Biochemist: The target is a glyoxalase/bleomycin resistance protein/dioxygenase, or possibly one domain of it: MKRFHIALAVANLDVSIDDYSRRLGQPPSAVVPGQYAMWRTDLLNFSINEKPEQAGQLRHVGFEDDFVDGYSSSVDVNGLEWELFSAAEQDRRIVGTYGVPVKR

The starting design is a 79-residue minibinder: SYLYSVMTPRQRAFLIAARNREYRRIKEEGFSEEDIEEILKTAFENLEYVVKVLGIPVNDKTLPVFEAFVEVMVDNLIQ

Here is the predicted structure of the unmutated complex.
């Protein structure tokens, strides 16, 4: 199973969490207060970071794939970063870096 | 469709080319033409949903992202 990953910069985390949770029909799978939120749906691994000066900009995209090992990324010809990771690797990094749980 | 309403003819041509590449890829996996059409319909409906729900703009930066999204949807549908 693969999910497509989209990472977006937002102006206000709490406002954006309310808006995207309504749009996606579910609460975030992980929240780092004042910094970050991530949703896993059937189709998407969607994340946001609070970066007011960059609000609305696409930060990076990628593939969540259960069959990949670790985390890697590359930059395309347009300067867009593409990440490749498993859900388990992302969970480990969220827990390890921020100390918050990830809801499955 | 929502995607057509927000795309220029050049942008539509880009997605049509992407659809044609996916058609060939699915056919190589041995699916019937009827099944290929259903798979692609579902993949593009999922793309339209995500673009609309998240408010993703259509431009030269996002078009390759849409192509990659369709590829992932197809991969999940054909396993």
């Amino acid at each position: 199973m693969k999910r497509f990953h989209i990472a977006l910069a937002v102006a206000n985390l709490d406002v954006s969490i309310d808006d995207y949770s309504r749009r996606l029909g579910q609460p975030p799978s992980a929240v780092v207060p004042g910094q970050y939120a991530m949703w896993r749906t059937d189709l998407l691994n969607f994340s946001i970071n609070e970066k007011p000066e960059q609000a609305g900009q696409l930060r990076h995209v990628g593939f969540e794939d259960d069959f990949v090992d670790g985390y890697s990324s590359s930059v395309d010809v347009n300067g867009l970063e593409w990440e490749l990771f498993s859900a388990a690797e992302q969970d480990r990094r969220i827990v390890g870096t921020y100390g918050v749980p990830v809801k499955r | 469709s929502y995607l057509y309403s927000v795309m220029t003819p050049r942008q539509r041509a880009f997605l049509i080319a992407a659809r044609n590449r996916e058609y060939r890829r699915i056919k190589e996996e041995g699916f019937s033409e009827e099944d290929i059409e259903e798979i692609l319909k579902t993949a593009f409906e999922n793309l339209e949903y995500v673009v609309k729900v998240l408010g993703i703009p259509v431009n030269d930066k996002t078009l390759p992202v849409f192509e990659a999204f369709v590829e992932v949807m197809v991969d999940n549908l054909i396993q």

How does it sit?

Structural biologist: Its helix 3 meets target Tyr20, Arg23, Leu24, Leu43, Leu44 and Phe46. Helix 4 covers strand residues Phe4, Val61, Phe63 and Trp82, and makes polar contacts with target Lys2. All structures and outcomes here are model predictions, so experiments might show something different.

Biochemist: Binder Val53, in helix 3, rests against target Arg23 and hydrogen-bonds to it through the backbone. Is predicted binding worse after p.Val53Leu?

Structural biologist: No, it is better, and this candidate becomes the reference, our best so far. The contacts are unchanged, so they don't explain the gain.

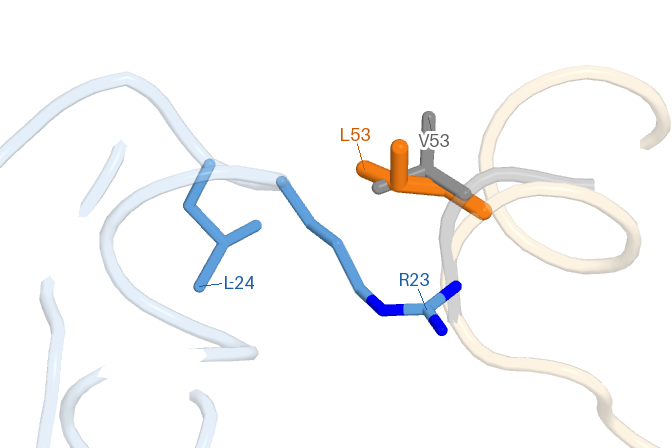
Binder p.Val53Leu beside target Arg23 and Leu24, with the old side chain gray, the new one orange and target residues blue. Here and below, any dashes link polar atoms that lie close in one sampled model; a bond that most other predictions lack is treated as absent in the text.

Biochemist: With that leucine against target Arg23, is p.Leu53Pro favourable or unfavourable?

Structural biologist: Strongly unfavourable in the prediction, with no reliable placement on the target. Proline lacks an amide hydrogen and probably distorts the helix.

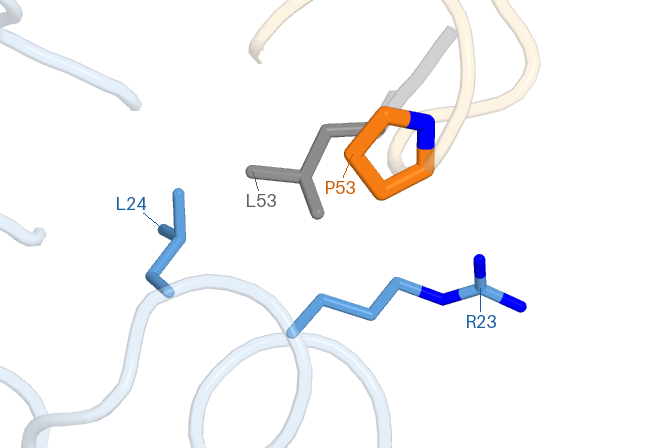
Binder p.Leu53Pro near target Arg23 and Leu24.

Biochemist: Binder loop residue Lys61 touches target Leu80. Does p.Lys61Phe favour or disfavour binding?

Structural biologist: It greatly favours predicted binding and is carried forward. The ring lies against target Asn78 instead. An uncharged, hydrophobic side chain probably suits this largely nonpolar neighbourhood better.

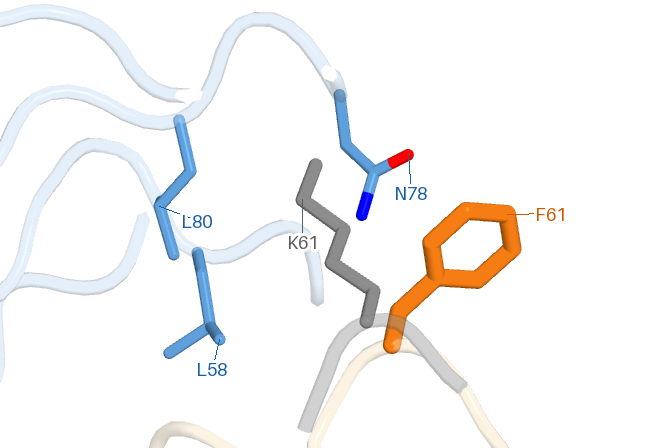
Binder p.Lys61Phe with target Leu58, Asn78 and Leu80.

Biochemist: Binder Ile56, also in the loop, only grazes target Ile6. Could you say whether p.Ile56Leu is favourable?

Structural biologist: Yes, it is predicted favourable and joins the reference. Leu56 settles against target Ile6, perhaps because its branch lies farther from the backbone. Binder Val50 gains target Leu43, Pro57 gains target Leu8, and Phe61 shifts from target Asn78 to Leu58, while Asp75 packs less closely against target Lys2.

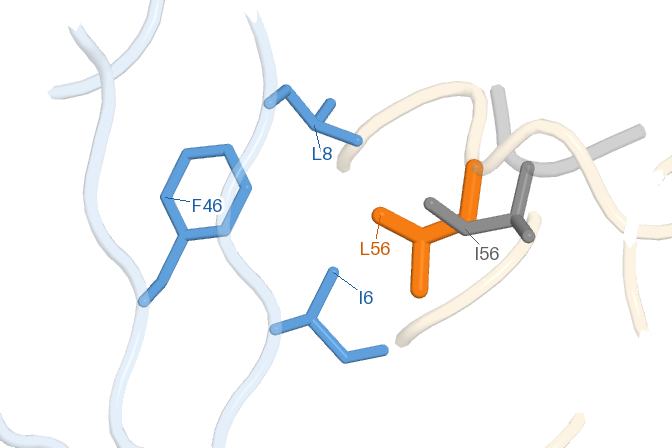
Binder p.Ile56Leu among target Ile6, Leu8 and Phe46.

Biochemist: Binder Phe14, in helix 2, has no consistent target contact. Is p.Phe14Tyr worse than the reference?

Structural biologist: No, predicted binding is about the same, so phenylalanine stays. Tyrosine makes no lasting contact either.

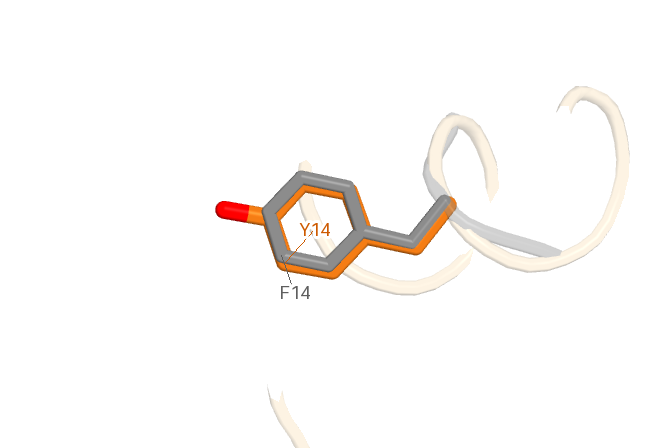
Binder p.Phe14Tyr, with no target residue near enough to draw.

Biochemist: Binder Leu53 now touches target Leu24 as well as Arg23. Is p.Leu53Thr favourable or unfavourable?

Structural biologist: Neither; it looks neutral in the model, and leucine stays. Threonine loses target Leu24 but keeps the packing and backbone hydrogen bond with Arg23. A large hydrophobic side chain therefore seems optional here.

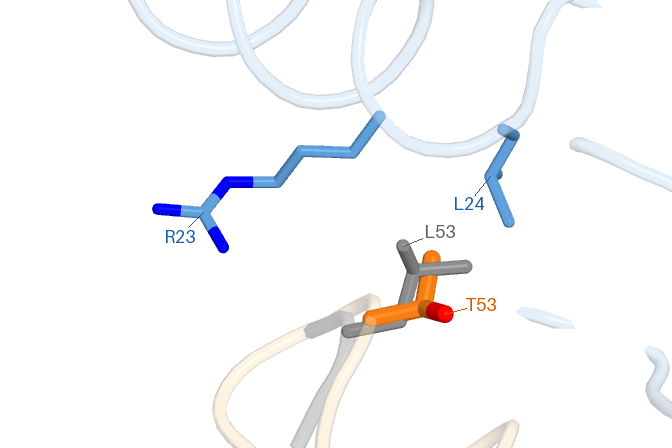
Binder p.Leu53Thr beside target Arg23 and Leu24.

Biochemist: Binder Leu56 sits against target Ile6. How does p.Leu56Arg affect binding?

Structural biologist: It heavily disfavours predicted binding. Arginine merely brushes target Gly56. Binder Leu53 loses its hydrogen bond, and Leu54 trades target Tyr20 for Leu8. A long, charged side chain probably cannot settle into this hydrophobic spot, and the pose shifts.

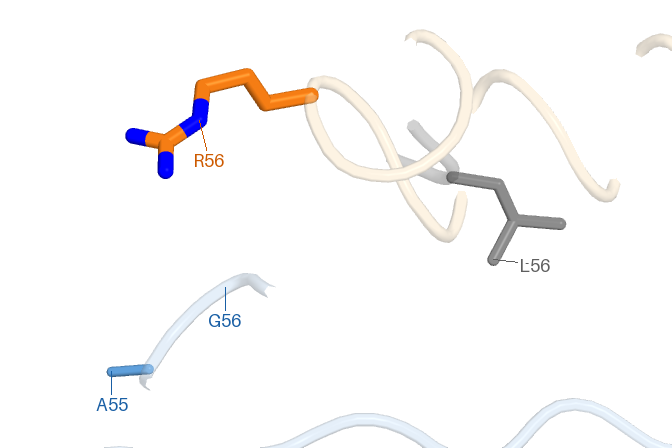
Binder p.Leu56Arg near target Ala55 and Gly56, with the old binder overlaid on the new pose.

Biochemist: Binder Leu54, in helix 3, nestles among target Tyr20, Leu24 and Phe46. Would p.Leu54Phe be favourable?

Structural biologist: No, it is predicted to be very unfavourable, and no trustworthy pose emerges. The pocket is hydrophobic, but probably too tight for a rigid ring.

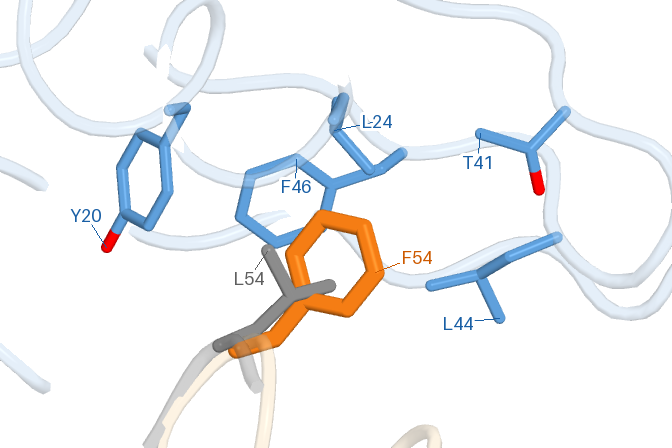
Binder p.Leu54Phe amid target Tyr20, Leu24, Thr41, Leu44 and Phe46.

Biochemist: Binder Ala68, in helix 4, faces target Phe4, Phe63 and Trp82. Is binding worse after p.Ala68Phe?

Structural biologist: Yes, far worse by prediction. The ring keeps those partners and adds target Gly62, but binder Val50, Leu53 and Pro64 lose target Leu43, Leu24 and Trp82, respectively. Its bulk probably props the surfaces apart.

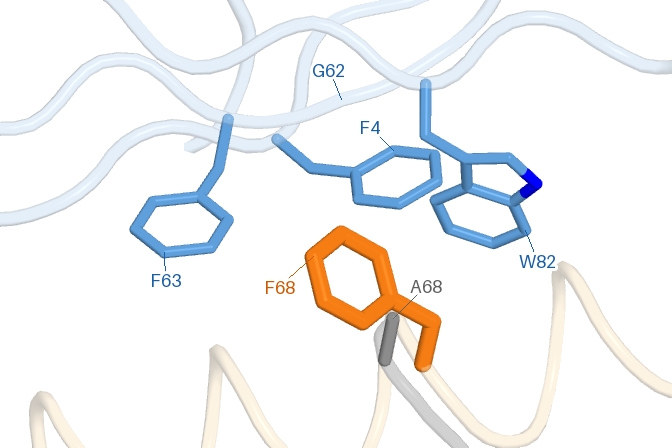
Binder p.Ala68Phe with target Phe4, Gly62, Phe63 and Trp82.

Biochemist: At the same alanine in that aromatic cluster, is p.Ala68Lys favourable or unfavourable?

Structural biologist: Highly unfavourable in the model. Lysine keeps target Phe63 and Trp82 but loses Phe4, and binder Val50, Leu54 and Pro57 lose contacts too. Size again seems the problem, perhaps compounded by burying a charge.

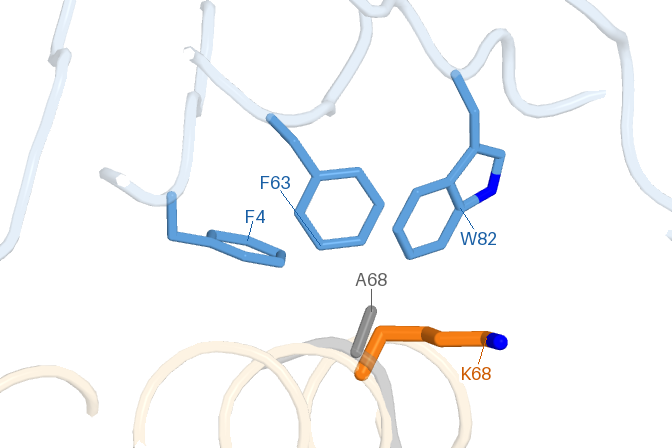
Binder p.Ala68Lys facing target Phe4, Phe63 and Trp82.

Biochemist: The binder's C-terminal Gln79 just skims target Lys2. Does p.Gln79Met favour or disfavour binding?

Structural biologist: It does neither in the prediction, so glutamine stays. Methionine is equally peripheral, with apparently little surface to bury.

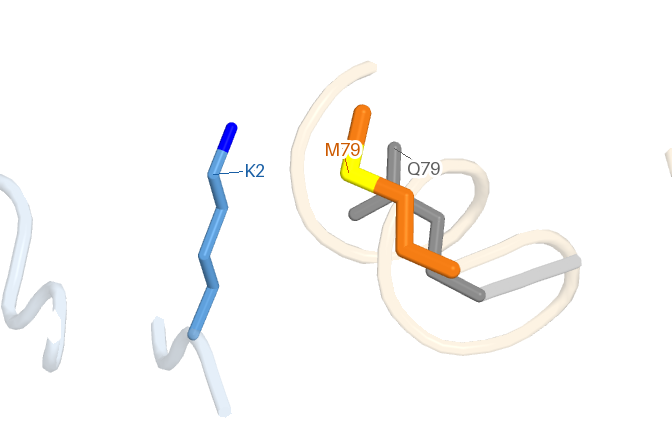
Binder p.Gln79Met near target Lys2.

Biochemist: Back to binder Leu54, held by target Tyr20, Leu24 and Phe46. Is p.Leu54Pro a favourable change?

Structural biologist: No, predicted binding is much worse, and the binder cannot be placed with confidence. Proline probably underfills the pocket and disturbs the helix.

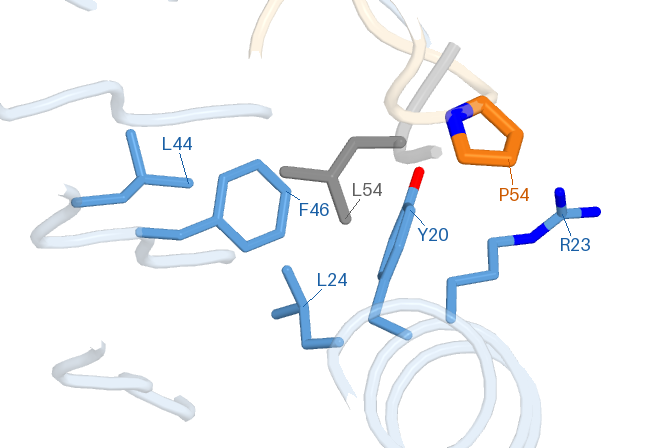
Binder p.Leu54Pro among target Tyr20, Arg23, Leu24, Leu44 and Phe46.

Biochemist: Binder Leu56 still contacts target Ile6. Does p.Leu56Tyr make a worse binder?

Structural biologist: Yes, a far worse one in the model. Tyrosine meets target Leu58 instead, while binder Leu54, Pro57 and Phe69 lose target Leu24, Leu8 and Leu44, respectively. Like arginine, it seems too large and polar for this niche.

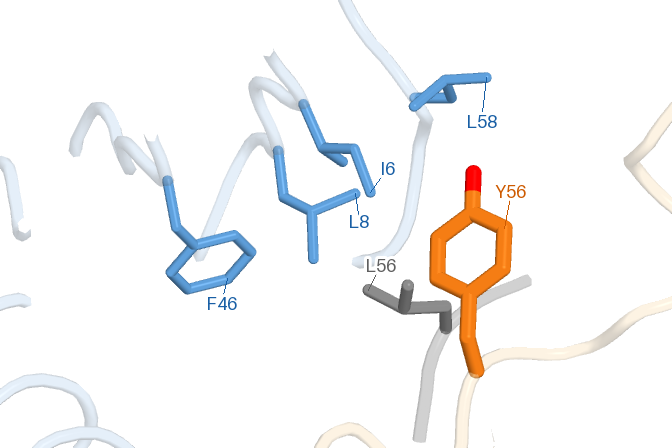
Binder p.Leu56Tyr with target Ile6, Leu8, Phe46 and Leu58.

Biochemist: For binder Ala68, against target Phe4, Phe63 and Trp82, is p.Ala68Gln favourable or unfavourable?

Structural biologist: Very unfavourable as computed, without a dependable pose. Aromatic, charged and neutral polar replacements all fare badly, which suggests lack of room is the common cause.

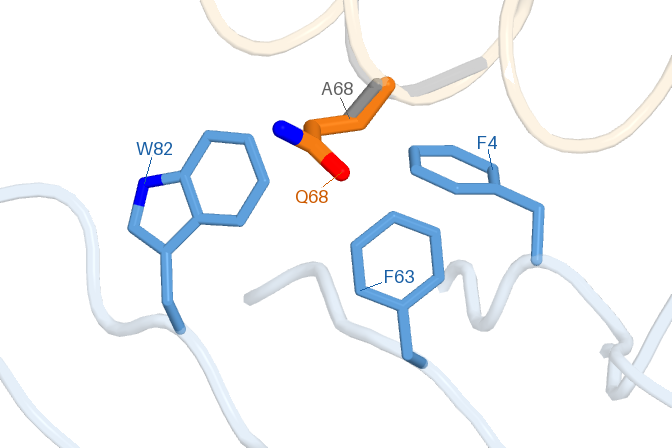
Binder p.Ala68Gln beside target Phe4, Phe63 and Trp82.

Biochemist: Binder Val72, in helix 4, touches target Lys2, Arg3, Phe4 and Phe63. What does p.Val72Pro do for binding?

Structural biologist: It sharply disfavours predicted binding. Proline retains only the phenylalanines. Binder Phe69 and Met73 gain contacts nearby, but Val50, Leu54 and Pro57 lose some, suggesting that a distorted helix unsettles the wider interface.

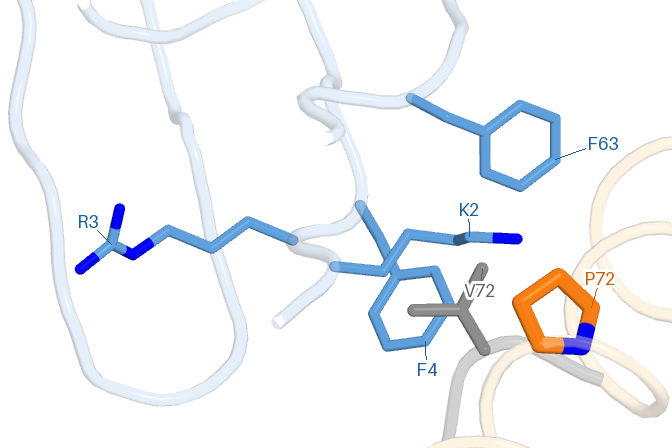
Binder p.Val72Pro with target Lys2, Arg3, Phe4 and Phe63.

Biochemist: Binder Val65, also in helix 4, lies on target Phe4, Val61 and Trp82. Could you say whether p.Val65Leu is favourable?

Structural biologist: No, it is predicted to be strongly unfavourable. Leucine loses target Phe4, and binder Leu54, Pro57 and Pro64 lose contacts. Even one extra carbon, with different branching, appears to spoil the fit.

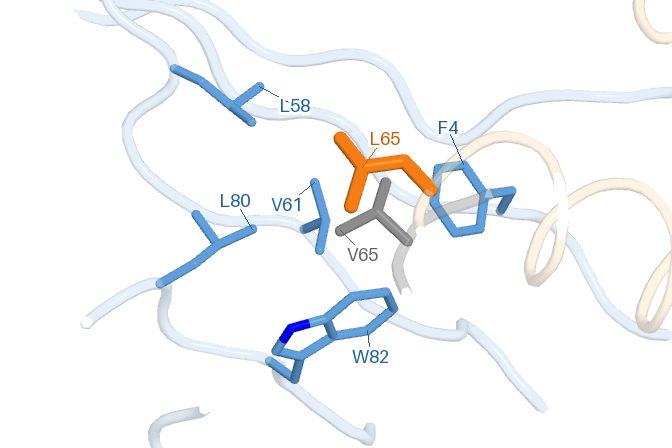
Binder p.Val65Leu among target Phe4, Leu58, Val61, Leu80 and Trp82.

Biochemist: Binder Val50, in helix 3, contacts target Leu43. Is p.Val50Met worse than the reference?

Structural biologist: No, modelled binding is similar, and valine stays. Methionine reaches target Leu44 while binder Asn76 picks up target Leu43, but binder Val65 and Phe69 lose target Phe4 and Leu44, respectively. These changes may roughly cancel.

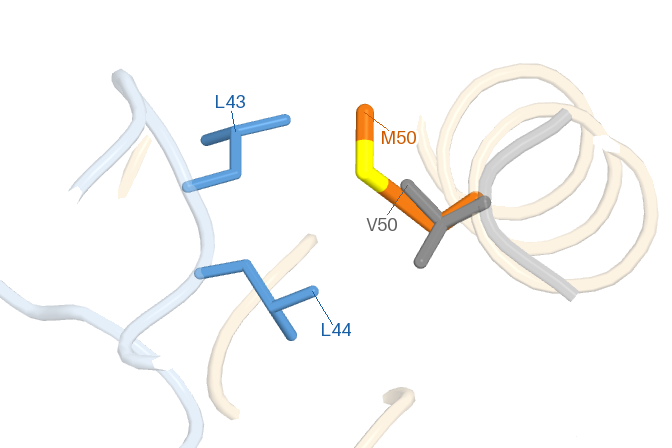
Binder p.Val50Met beside target Leu43 and Leu44.

Biochemist: Binder Phe61 rests on target Leu58. Is p.Phe61Tyr favourable or unfavourable?

Structural biologist: Unfavourable in the prediction, so phenylalanine stays. Tyrosine contacts target Asn78 instead, binder Val50 loses target Leu43, and Leu53 and Leu54 lose target Leu24. The hydroxyl may be awkward to bury, nudging the binder out of position.

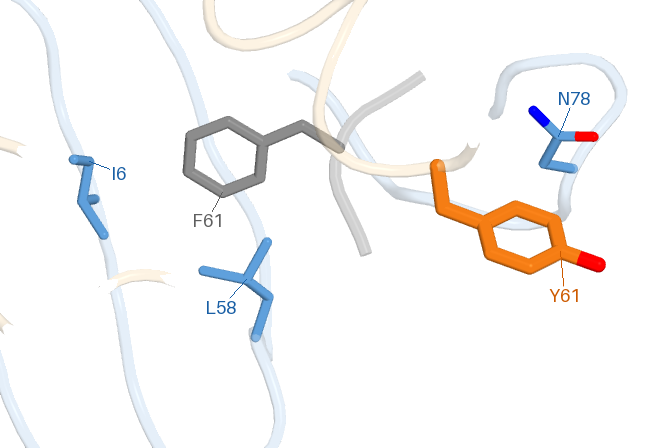
Binder p.Phe61Tyr with target Ile6, Leu58 and Asn78.

Biochemist: Which design is best overall?

Structural biologist: The one carrying p.Val53Leu, p.Ile56Leu and p.Lys61Phe. It has a confidently modelled interface and far better predicted binding than the start. Its sequence is: SYLYSVMTPRQRAFLIAARNREYRRIKEEGFSEEDIEEILKTAFENLEYVVKLLGLPVNDFTLPVFEAFVEVMVDNLIQ

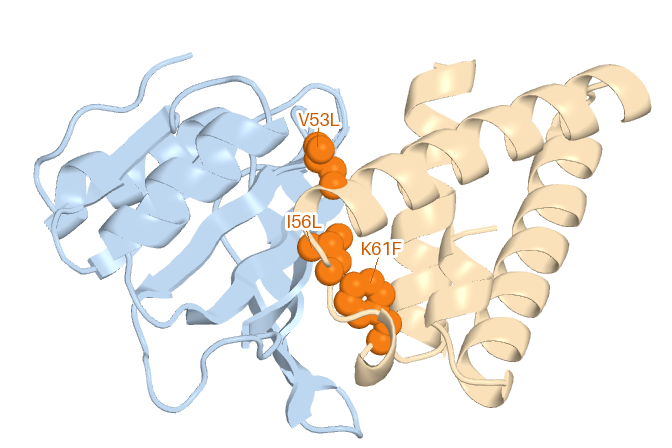
The final complex, with the target pale blue, the binder pale orange and side chains that differ from the start as orange spheres.

Biochemist: So what does this target want from a binder?

Structural biologist: The predictions favour closely fitted hydrophobic side chains. Binder Leu54 suits the pocket of target Tyr20, Leu24 and Phe46. In the binder's loop, Leu56 suits target Ile6, and Phe61 suits target Leu58. Helix 4 needs compact Val65, Ala68 and Val72 over the target's aromatic patch of Phe4, Phe63 and Trp82. Binder Asp75 and Asn76 add a salt bridge and a hydrogen bond to target Lys2, though no substitution tests them.

Binder position 53 does well with leucine or threonine beside target Arg23, and positions 14, 50 and 79 tolerate the substitutions tried. The predictions argue against proline at 53, 54 or 72, extra bulk at 54, 56, 65 or 68, and lysine or tyrosine at 61.